# Designing a minibinder for a Blastopirellula DUF4288 protein

The target is a DUF4288 domain-containing protein from Blastopirellula.

Target sequence: MSDPSTYFLMVELKPTADSAFNPEEVSGIFTHCFAPTGDFYEAVKMCEAAVAEQKLELVNIEWCILFDTFDWTPEDQAVHSKLRQKSIRTGEVCFGDMITWGDEDEEE

Starting binder sequence: RTKRELLRITLYLAFVIQTSSKRTEAQSEALAEAYRLASEAARGGSLRVIIERLRRSLEALAGNPVFREVIRQFDDFVRRLQ

Predicted starting complex, target first:
């Protein structure tokens, strides 16, 4: 009760024309996120909904694990703690920095 | 493509290190390097330089079987570029 379970996901996303990313410049995105649930299926569904809400396309889930499964170093735990706690507090999926690629070798 | 796969492998290395229950100094250096490499790739840095830096990080980790799969994926990736 004092620290609800959360899933830690790494996902590949693709912008749509309606997203904040220009699909002519951004071919894809990798980002991590936290889903405030202890149920694997619910975490995936919540992530799909949150991605769609931002007008992005979920291309792949690279991993989806319970955050507390691993012994994080204090520094890494601190880095993840803010985003994870925001997710718990809001009851929503919260995304970290979005790492994009695309333009140079992939533009037409 | 090349940039996507390089990013994926780099982030996978970071994940394997972060989920390790014990962390050596070499692993800590490789984790910091992995994040720098992902940032360089995202900003349009030279993929050749990024690949070489990632190779050096993986060579420093090669004796630990935990990294065998990420090393295998990296080797396959480099082979496909040739």
């Amino acid at each position: 009760m004092s620290d609800p379970s959360t899933y830690f996901l790494m996902v590949e996303l693709k912008p749509t024309a309606d997203s904040a990313f220009n699909p002519e410049e951004v071919s894809g995105i990798f980002t991590h996120c936290f889903a405030p649930t202890g149920d694997f299926y619910e975490a995936v569904k919540m992530c799909e909904a949150a991605v769609a809400e931002q007008k992005l396309e979920l291309v792949n889930i690279e991993w989806c694990i319970l955050f507390d499964t691993f012994d994080w170093t204090p520094e890494d735990q601190a880095v993840h703690s803010k985003l994870r706690q925001k997710s718990i507090r809001t009851g929503e999926v919260c995304f970290g920095d979005m790492i994009t690629w695309g333009d140079e070798d992939e533009e037409e | 493509r090349t940039k996507r796969e390089l990013l994926r492998i780099t982030l996978y290395l970071a994940f394997v290190i972060q989920t390790s229950s014990k962390r050596t100094e070499a692993q800590s250096e490789a984790l910091a390097e992995a994040y720098r490499l992902a940032s360089e790739a995202a900003r349009g840095g030279s993929l050749r330089v990024i690949i070489e830096r990632l190779r050096r990080s993986l060579e420093a980790l090669a004796g630990n079987p935990v990294f065998r799969e990420v090393i295998r994926q990296f080797d396959d990736f480099v082979r496909r570029l040739q």

Every structure here, and every gain, loss or lack of change in binding, is computed rather than measured.

## T19M

What happens when Thr19, in the binder's first helix, becomes methionine? The starting binder cannot be placed reliably on the target, so its contacts are unknown.

Predicted affinity is about the same, and the parent sequence is kept. The longer, nonpolar side chain leaves the placement just as uncertain.

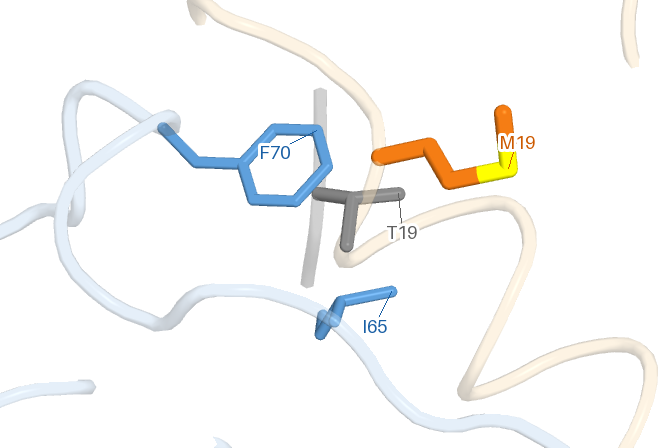
T19M is shown with target Ile65 and Phe70, with the old side chain gray, the new one orange and target residues blue. The close-ups each come from a single predicted structure, whose polar contacts are dashed; the discussion ignores those that don't recur across predictions.

## K3M, R4E, F15S and S20V

How does the binder fare with K3M, R4E and F15S in the first helix and S20V in the following loop, all sites without known contacts?

Predicted binding is weaker, and the candidate is dropped. Its position remains unresolved. Losing positive charge or an aromatic ring may hurt, but the four effects cannot be separated.

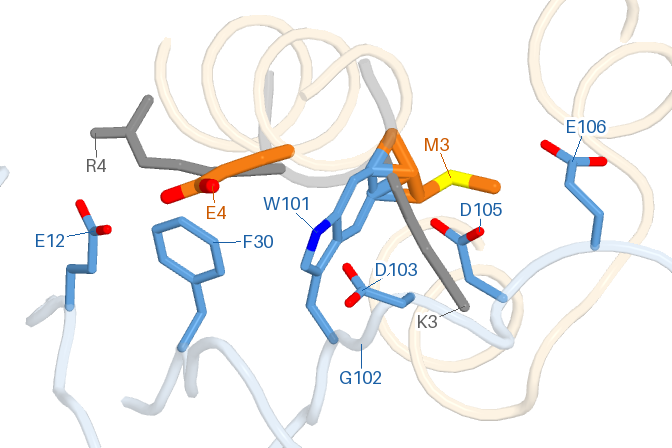
R4E and K3M are shown with target residues including Glu12, Phe30, Trp101 and Asp105.

## R23H

Does it matter if the binder's loop residue Arg23, whose partners are unknown, becomes a shorter, mostly neutral histidine?

Predicted affinity hardly changes, so arginine stays. There is still no dependable model of the complex to explain why.

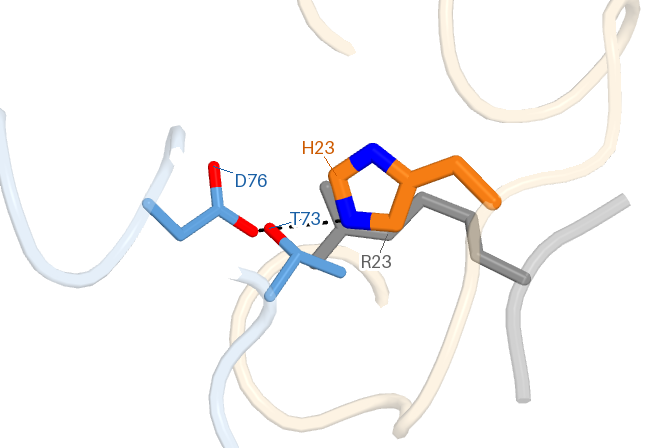
R23H is shown with target Thr73 and Asp76.

## L47I

What if Leu47, in the binder's third helix and without known contacts, becomes its isomer isoleucine?

Predicted binding is similar, and leucine is retained. Ile47 makes no consistent contact with the target, which may be why the mutation matters so little.

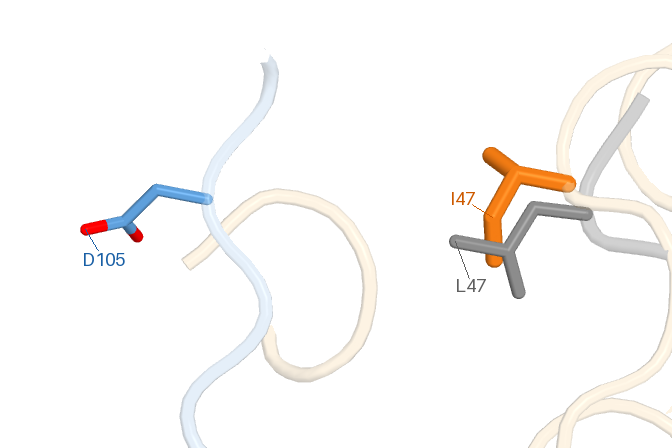
L47I is shown with target Asp105.

## R8F

What comes of trading Arg8, another first-helix residue with undefined contacts, for aromatic phenylalanine?

The candidate is expected to bind about as well as the parent sequence, which stays. Neither settles convincingly on the target, so this says little about what the site prefers.

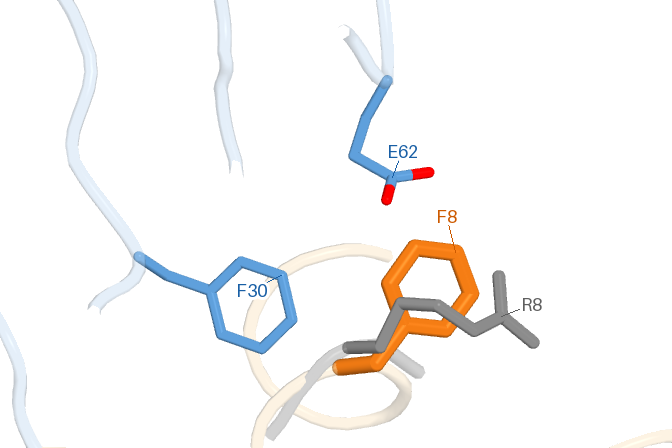
R8F is shown with target Phe30 and Glu62.

## A42S

Ala42, in the binder's second helix, has no established partner. What does adding a hydroxyl group do?

Predicted affinity is higher, and A42S is carried forward. The binder now has a well-defined position, with Ser42 hydrogen bonding to the backbone of Thr100 in a target strand. A small polar group meeting an available backbone site probably helps fix the helix in place.

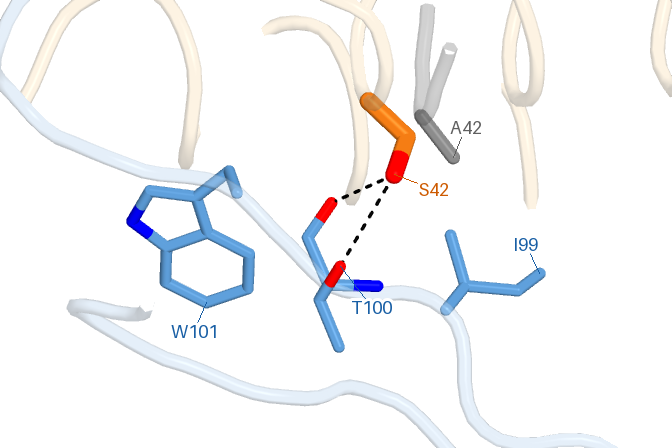
A42S is shown with target Ile99, Thr100 and Trp101.

## R8E, L11V, G44H and G45R

What follows when R8E and L11V in the first helix join the loop mutations G44H and G45R? Binder Arg8 lies against target Phe30 and forms a salt bridge with Glu62, while Leu11 touches target Phe30 and Ile99. Gly44 grazes target Asp105 and Glu108, and Gly45 has no regular partner.

This candidate is expected to be a weaker binder and is set aside. Its placement becomes uncertain. Glu8 may repel target Glu62, and valine may underfill the hydrophobic patch, though no single mutation can be blamed.

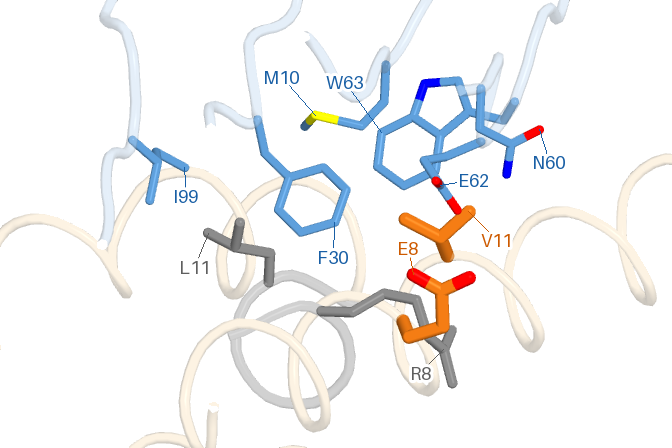
R8E and L11V are shown with target residues including Met10, Phe30, Glu62 and Ile99.

## T19H

Binder Thr19 now rests against Phe70 and Trp72 in a target loop. How does histidine fare there?

Predicted binding is weaker, so threonine remains. No reliable contacts emerge for His19. Its rigid, polar ring may fit poorly against the two aromatic side chains.

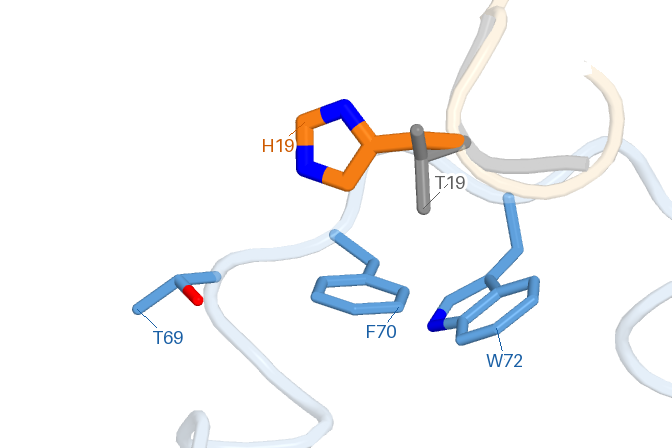
T19H is shown with target Thr69, Phe70 and Trp72.

## F15W

Phe15, in the binder's first helix, sits against the target's strand residues Phe8, Trp63 and Ile65. What does the larger tryptophan do?

It gives lower predicted affinity and is not kept. The binder loses its defined position, suggesting that this hydrophobic patch has limited room.

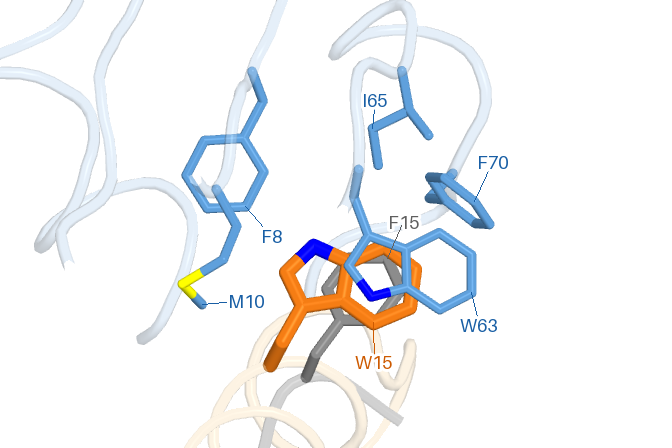
F15W is shown with target residues including Phe8, Trp63 and Ile65.

## R23Y

Binder Arg23 now forms a salt bridge with Asp76 on a target helix. What if it becomes tyrosine?

Predicted affinity is lower, and the parent sequence stands. The complex is no longer well defined, plausibly because tyrosine cannot supply the charge pairing. The neutral R23H result came before A42S, when there may have been no settled bridge to lose.

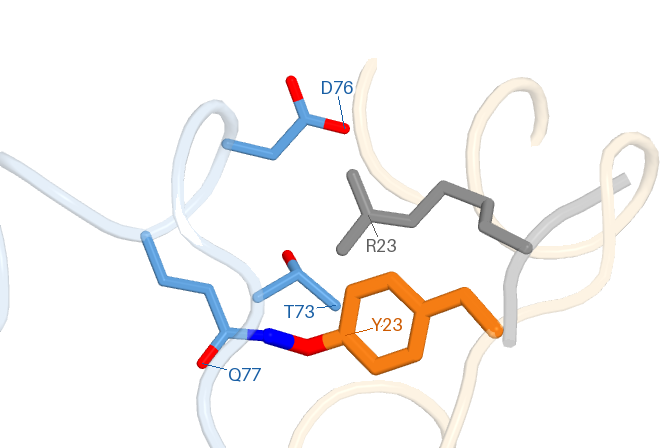
R23Y is shown with target Thr73, Asp76 and Gln77.

## R1S

The binder's N-terminal Arg1 only brushes target Glu106. How does serine compare?

Predicted binding is stronger, and R1S enters the parent sequence. Ser1 hydrogen bonds to target Asp103. A short donor may suit this spot better than a long, mobile side chain with only a glancing contact.

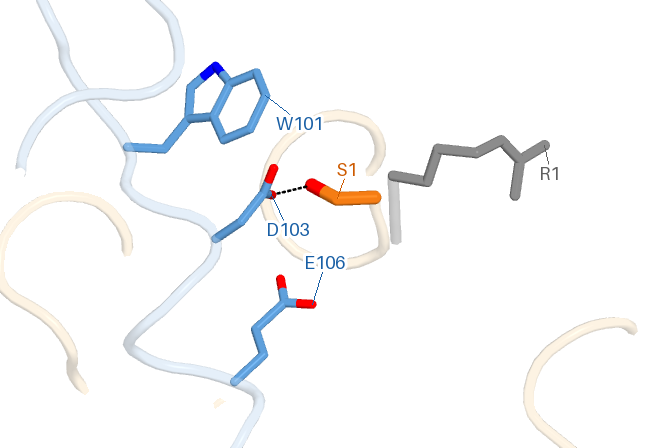
R1S is shown with target Trp101, Asp103 and Glu106.

## A38V

Ala38, in the binder's second helix, just reaches target Ile99. What happens with valine?

The candidate is expected to be a stronger binder and becomes the parent sequence. Val38 presses against Ile99, so its two extra methyl groups probably fill a hydrophobic gap.

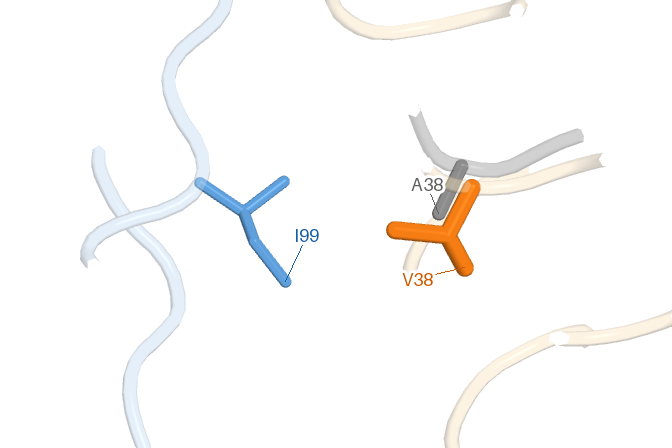
A38V is shown with target Ile99.

## L7Y

Leu7, in the binder's first helix, nestles among target Phe30, Ile99 and Trp101. Does tyrosine change anything?

Predicted affinity is essentially unchanged, and leucine stays. Tyr7 keeps those neighbours and adds a hydrogen bond to the backbone of target Thr100. The cost of taking its hydroxyl out of water may cancel that gain.

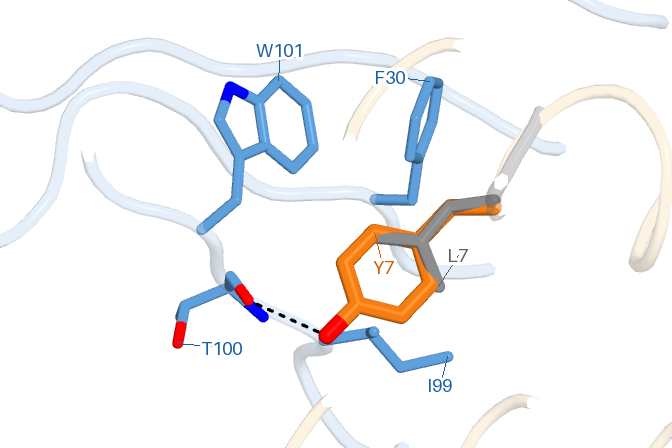
L7Y is shown with target Phe30, Ile99, Thr100 and Trp101.

## R8Y

Binder Arg8 leans on target Phe30 and pairs its charge with Glu62. What is the effect of tyrosine here?

Predicted binding is weaker, and the mutation is dropped. Tyr8 still touches both residues, but the salt bridge is gone, and binder Arg4 no longer packs against target Glu12. Charge seems to matter once the binder is seated, which was not yet evident when R8F made no difference.

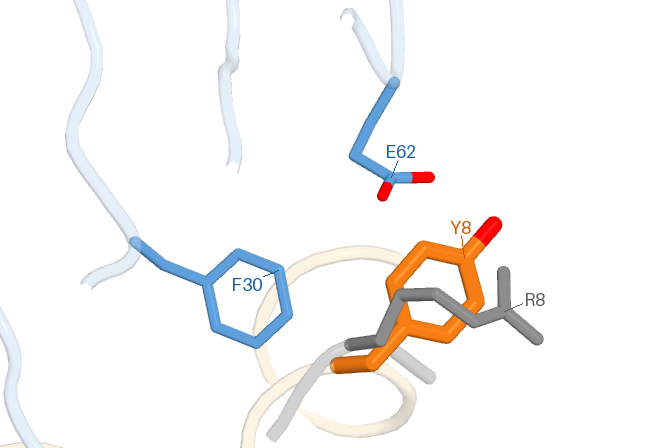
R8Y is shown with target Phe30 and Glu62.

## K3M, R4K, R8M and L47N

What do K3M, R4K, R8M and L47N do together? Binder Lys3, Arg4 and Arg8 form salt bridges with target Asp105, Glu12 and Glu62, respectively, and between them cover target Phe30 and Trp101. Binder Leu47 has no lasting target contact.

Predicted affinity is far lower, so none is kept. The candidate cannot be placed with confidence. Removing two positive charges near acidic residues is a likely cause, though Lys4 may also pack less well and Asn47 may disturb the binder's fold.

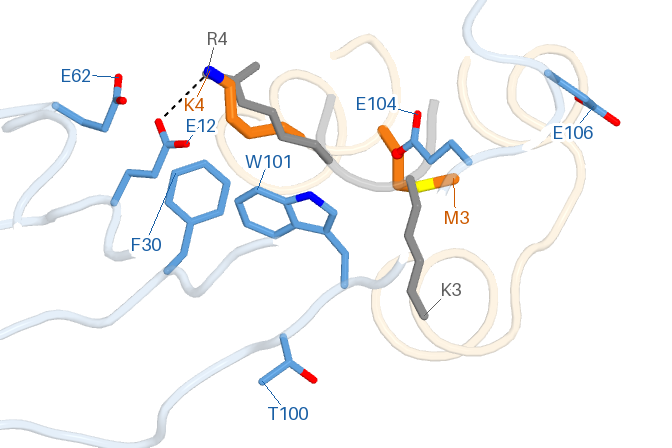
R4K and K3M are shown with target residues including Glu12, Phe30, Glu62 and Trp101.

## Q18E

Gln18, in the binder's first helix, lies against target Trp72. What if it becomes negatively charged glutamate?

There is little change in predicted binding, and glutamine remains. Glu18 keeps that contact and hydrogen bonds to target His80, but also sits near target Asp76. The new bond and the like-charge repulsion may offset each other.

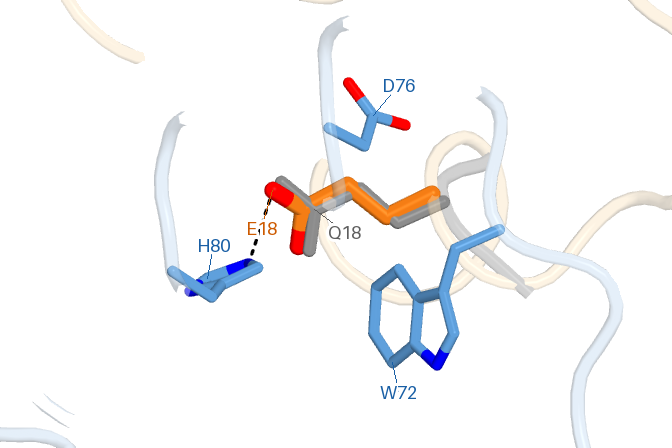
Q18E is shown with target Trp72, Asp76 and His80.

## L11F

Binder Leu11 contacts target Met10, Phe30 and Ile99. How does phenylalanine fit?

Predicted affinity is comparable, leaving the parent sequence as it is. Phe11 keeps target Met10 and Phe30 but exchanges Ile99 for His32. Binder Lys3 gains a hydrogen bond to the backbone of target Thr100, while binder Leu7 loses touch with target Trp101. The ring appears to rearrange contacts without a net benefit.

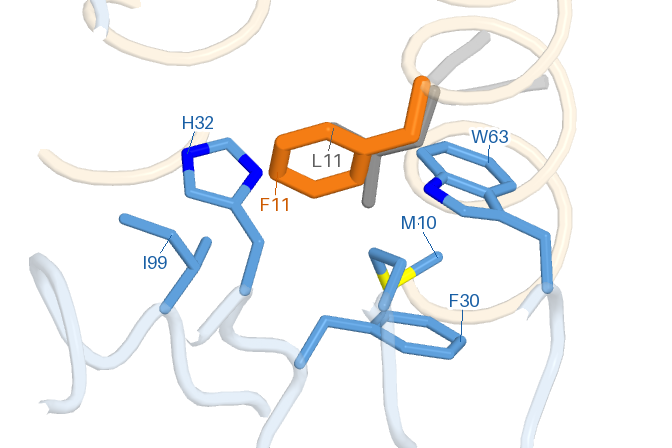
L11F is shown with target residues including Met10, Phe30, His32 and Ile99.

## K3R

Binder Lys3 lies along target Trp101 and forms a salt bridge with Asp105. What does arginine, with the same charge, do?

Predicted binding is stronger, and K3R is carried forward. Arg3 stays against Trp101 but loses Asp105, so the contacts alone do not explain the gain. Its flat guanidinium group may suit the indole ring better.

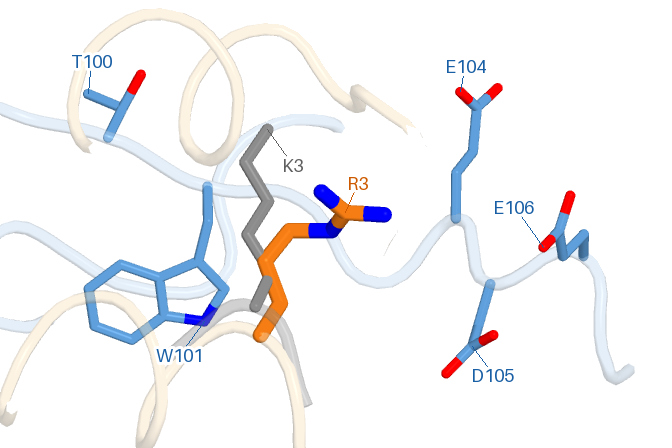
K3R is shown with target residues including Trp101 and Asp105.

## Y12R, F15L, T19I and S28R

What results from Y12R, F15L and T19I in the first helix, with S28R in the second? Binder Tyr12 skims target Trp63, Phe15 now touches target Phe8, Trp63 and Phe70, and Thr19 meets target Phe70 and Trp72. Ser28 has no persistent target contact.

Predicted affinity is higher, and all four mutations are kept. Arg12 forms a salt bridge with target Glu62 and hydrogen bonds to its backbone. Leu15 retains target Phe8 and Trp63, Ile19 keeps both aromatic neighbours, and Arg28 finds no steady partner. Binder Gln18 also gains a hydrogen bond to target His80. The added charge pair and the more hydrophobic Ile19 are plausible contributors, but neither is tested alone.

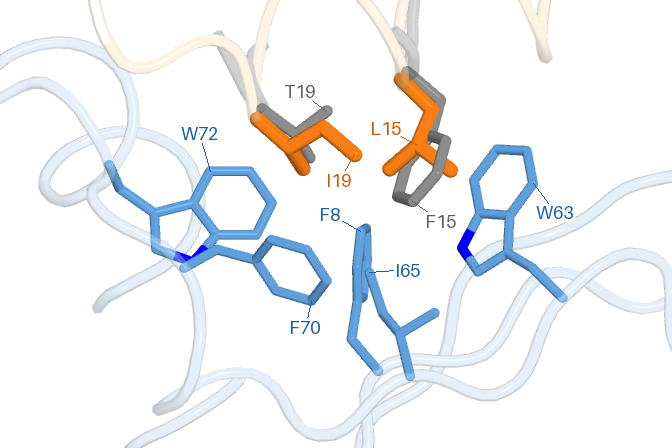
F15L and T19I are shown with target Phe8, Trp63, Ile65, Phe70 and Trp72.

## The final design and what the target favors

The best candidate carries R1S, K3R, Y12R, F15L, T19I, S28R, A38V and A42S. It is expected to be a far stronger binder than the start, and its interface is modelled with confidence.

Final binder sequence: STRRELLRITLRLALVIQISSKRTEAQREALAEAYRLVSEASRGGSLRVIIERLRRSLEALAGNPVFREVIRQFDDFVRRLQ

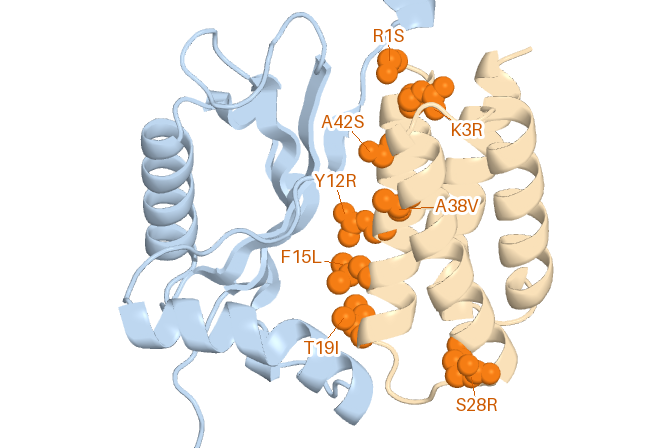
The whole final complex is shown with the target pale blue, the binder pale orange and side chains that differ from the start as orange spheres.

The predictions favor a first helix with a hydrophobic face. Binder Leu7 and Leu11 cover target Met10, Phe30, Ile99 and Trp101, Leu15 meets target Phe8 and Trp63, and Ile19 meets target Phe70 and Trp72.

They also favor arginines around this face. Binder Arg4 pairs with target Glu12, Arg8 and Arg12 with Glu62, and Arg23 with Asp76, while Arg3 rests on Trp101. The second helix benefits from a compact hydrophobic residue at 38 against target Ile99 and a small hydroxyl side chain at 42 for the Thr100 backbone. Binder Gln18 and the Thr2 backbone add hydrogen bonds to target His80 and Glu106, respectively.

Once the binder is seated, the predictions argue against removing the positive charge at 8 or 23, enlarging 15 to tryptophan, or putting histidine at 19. Aromatic rings at 7 or 11 and an acid at 18 bring no predicted advantage.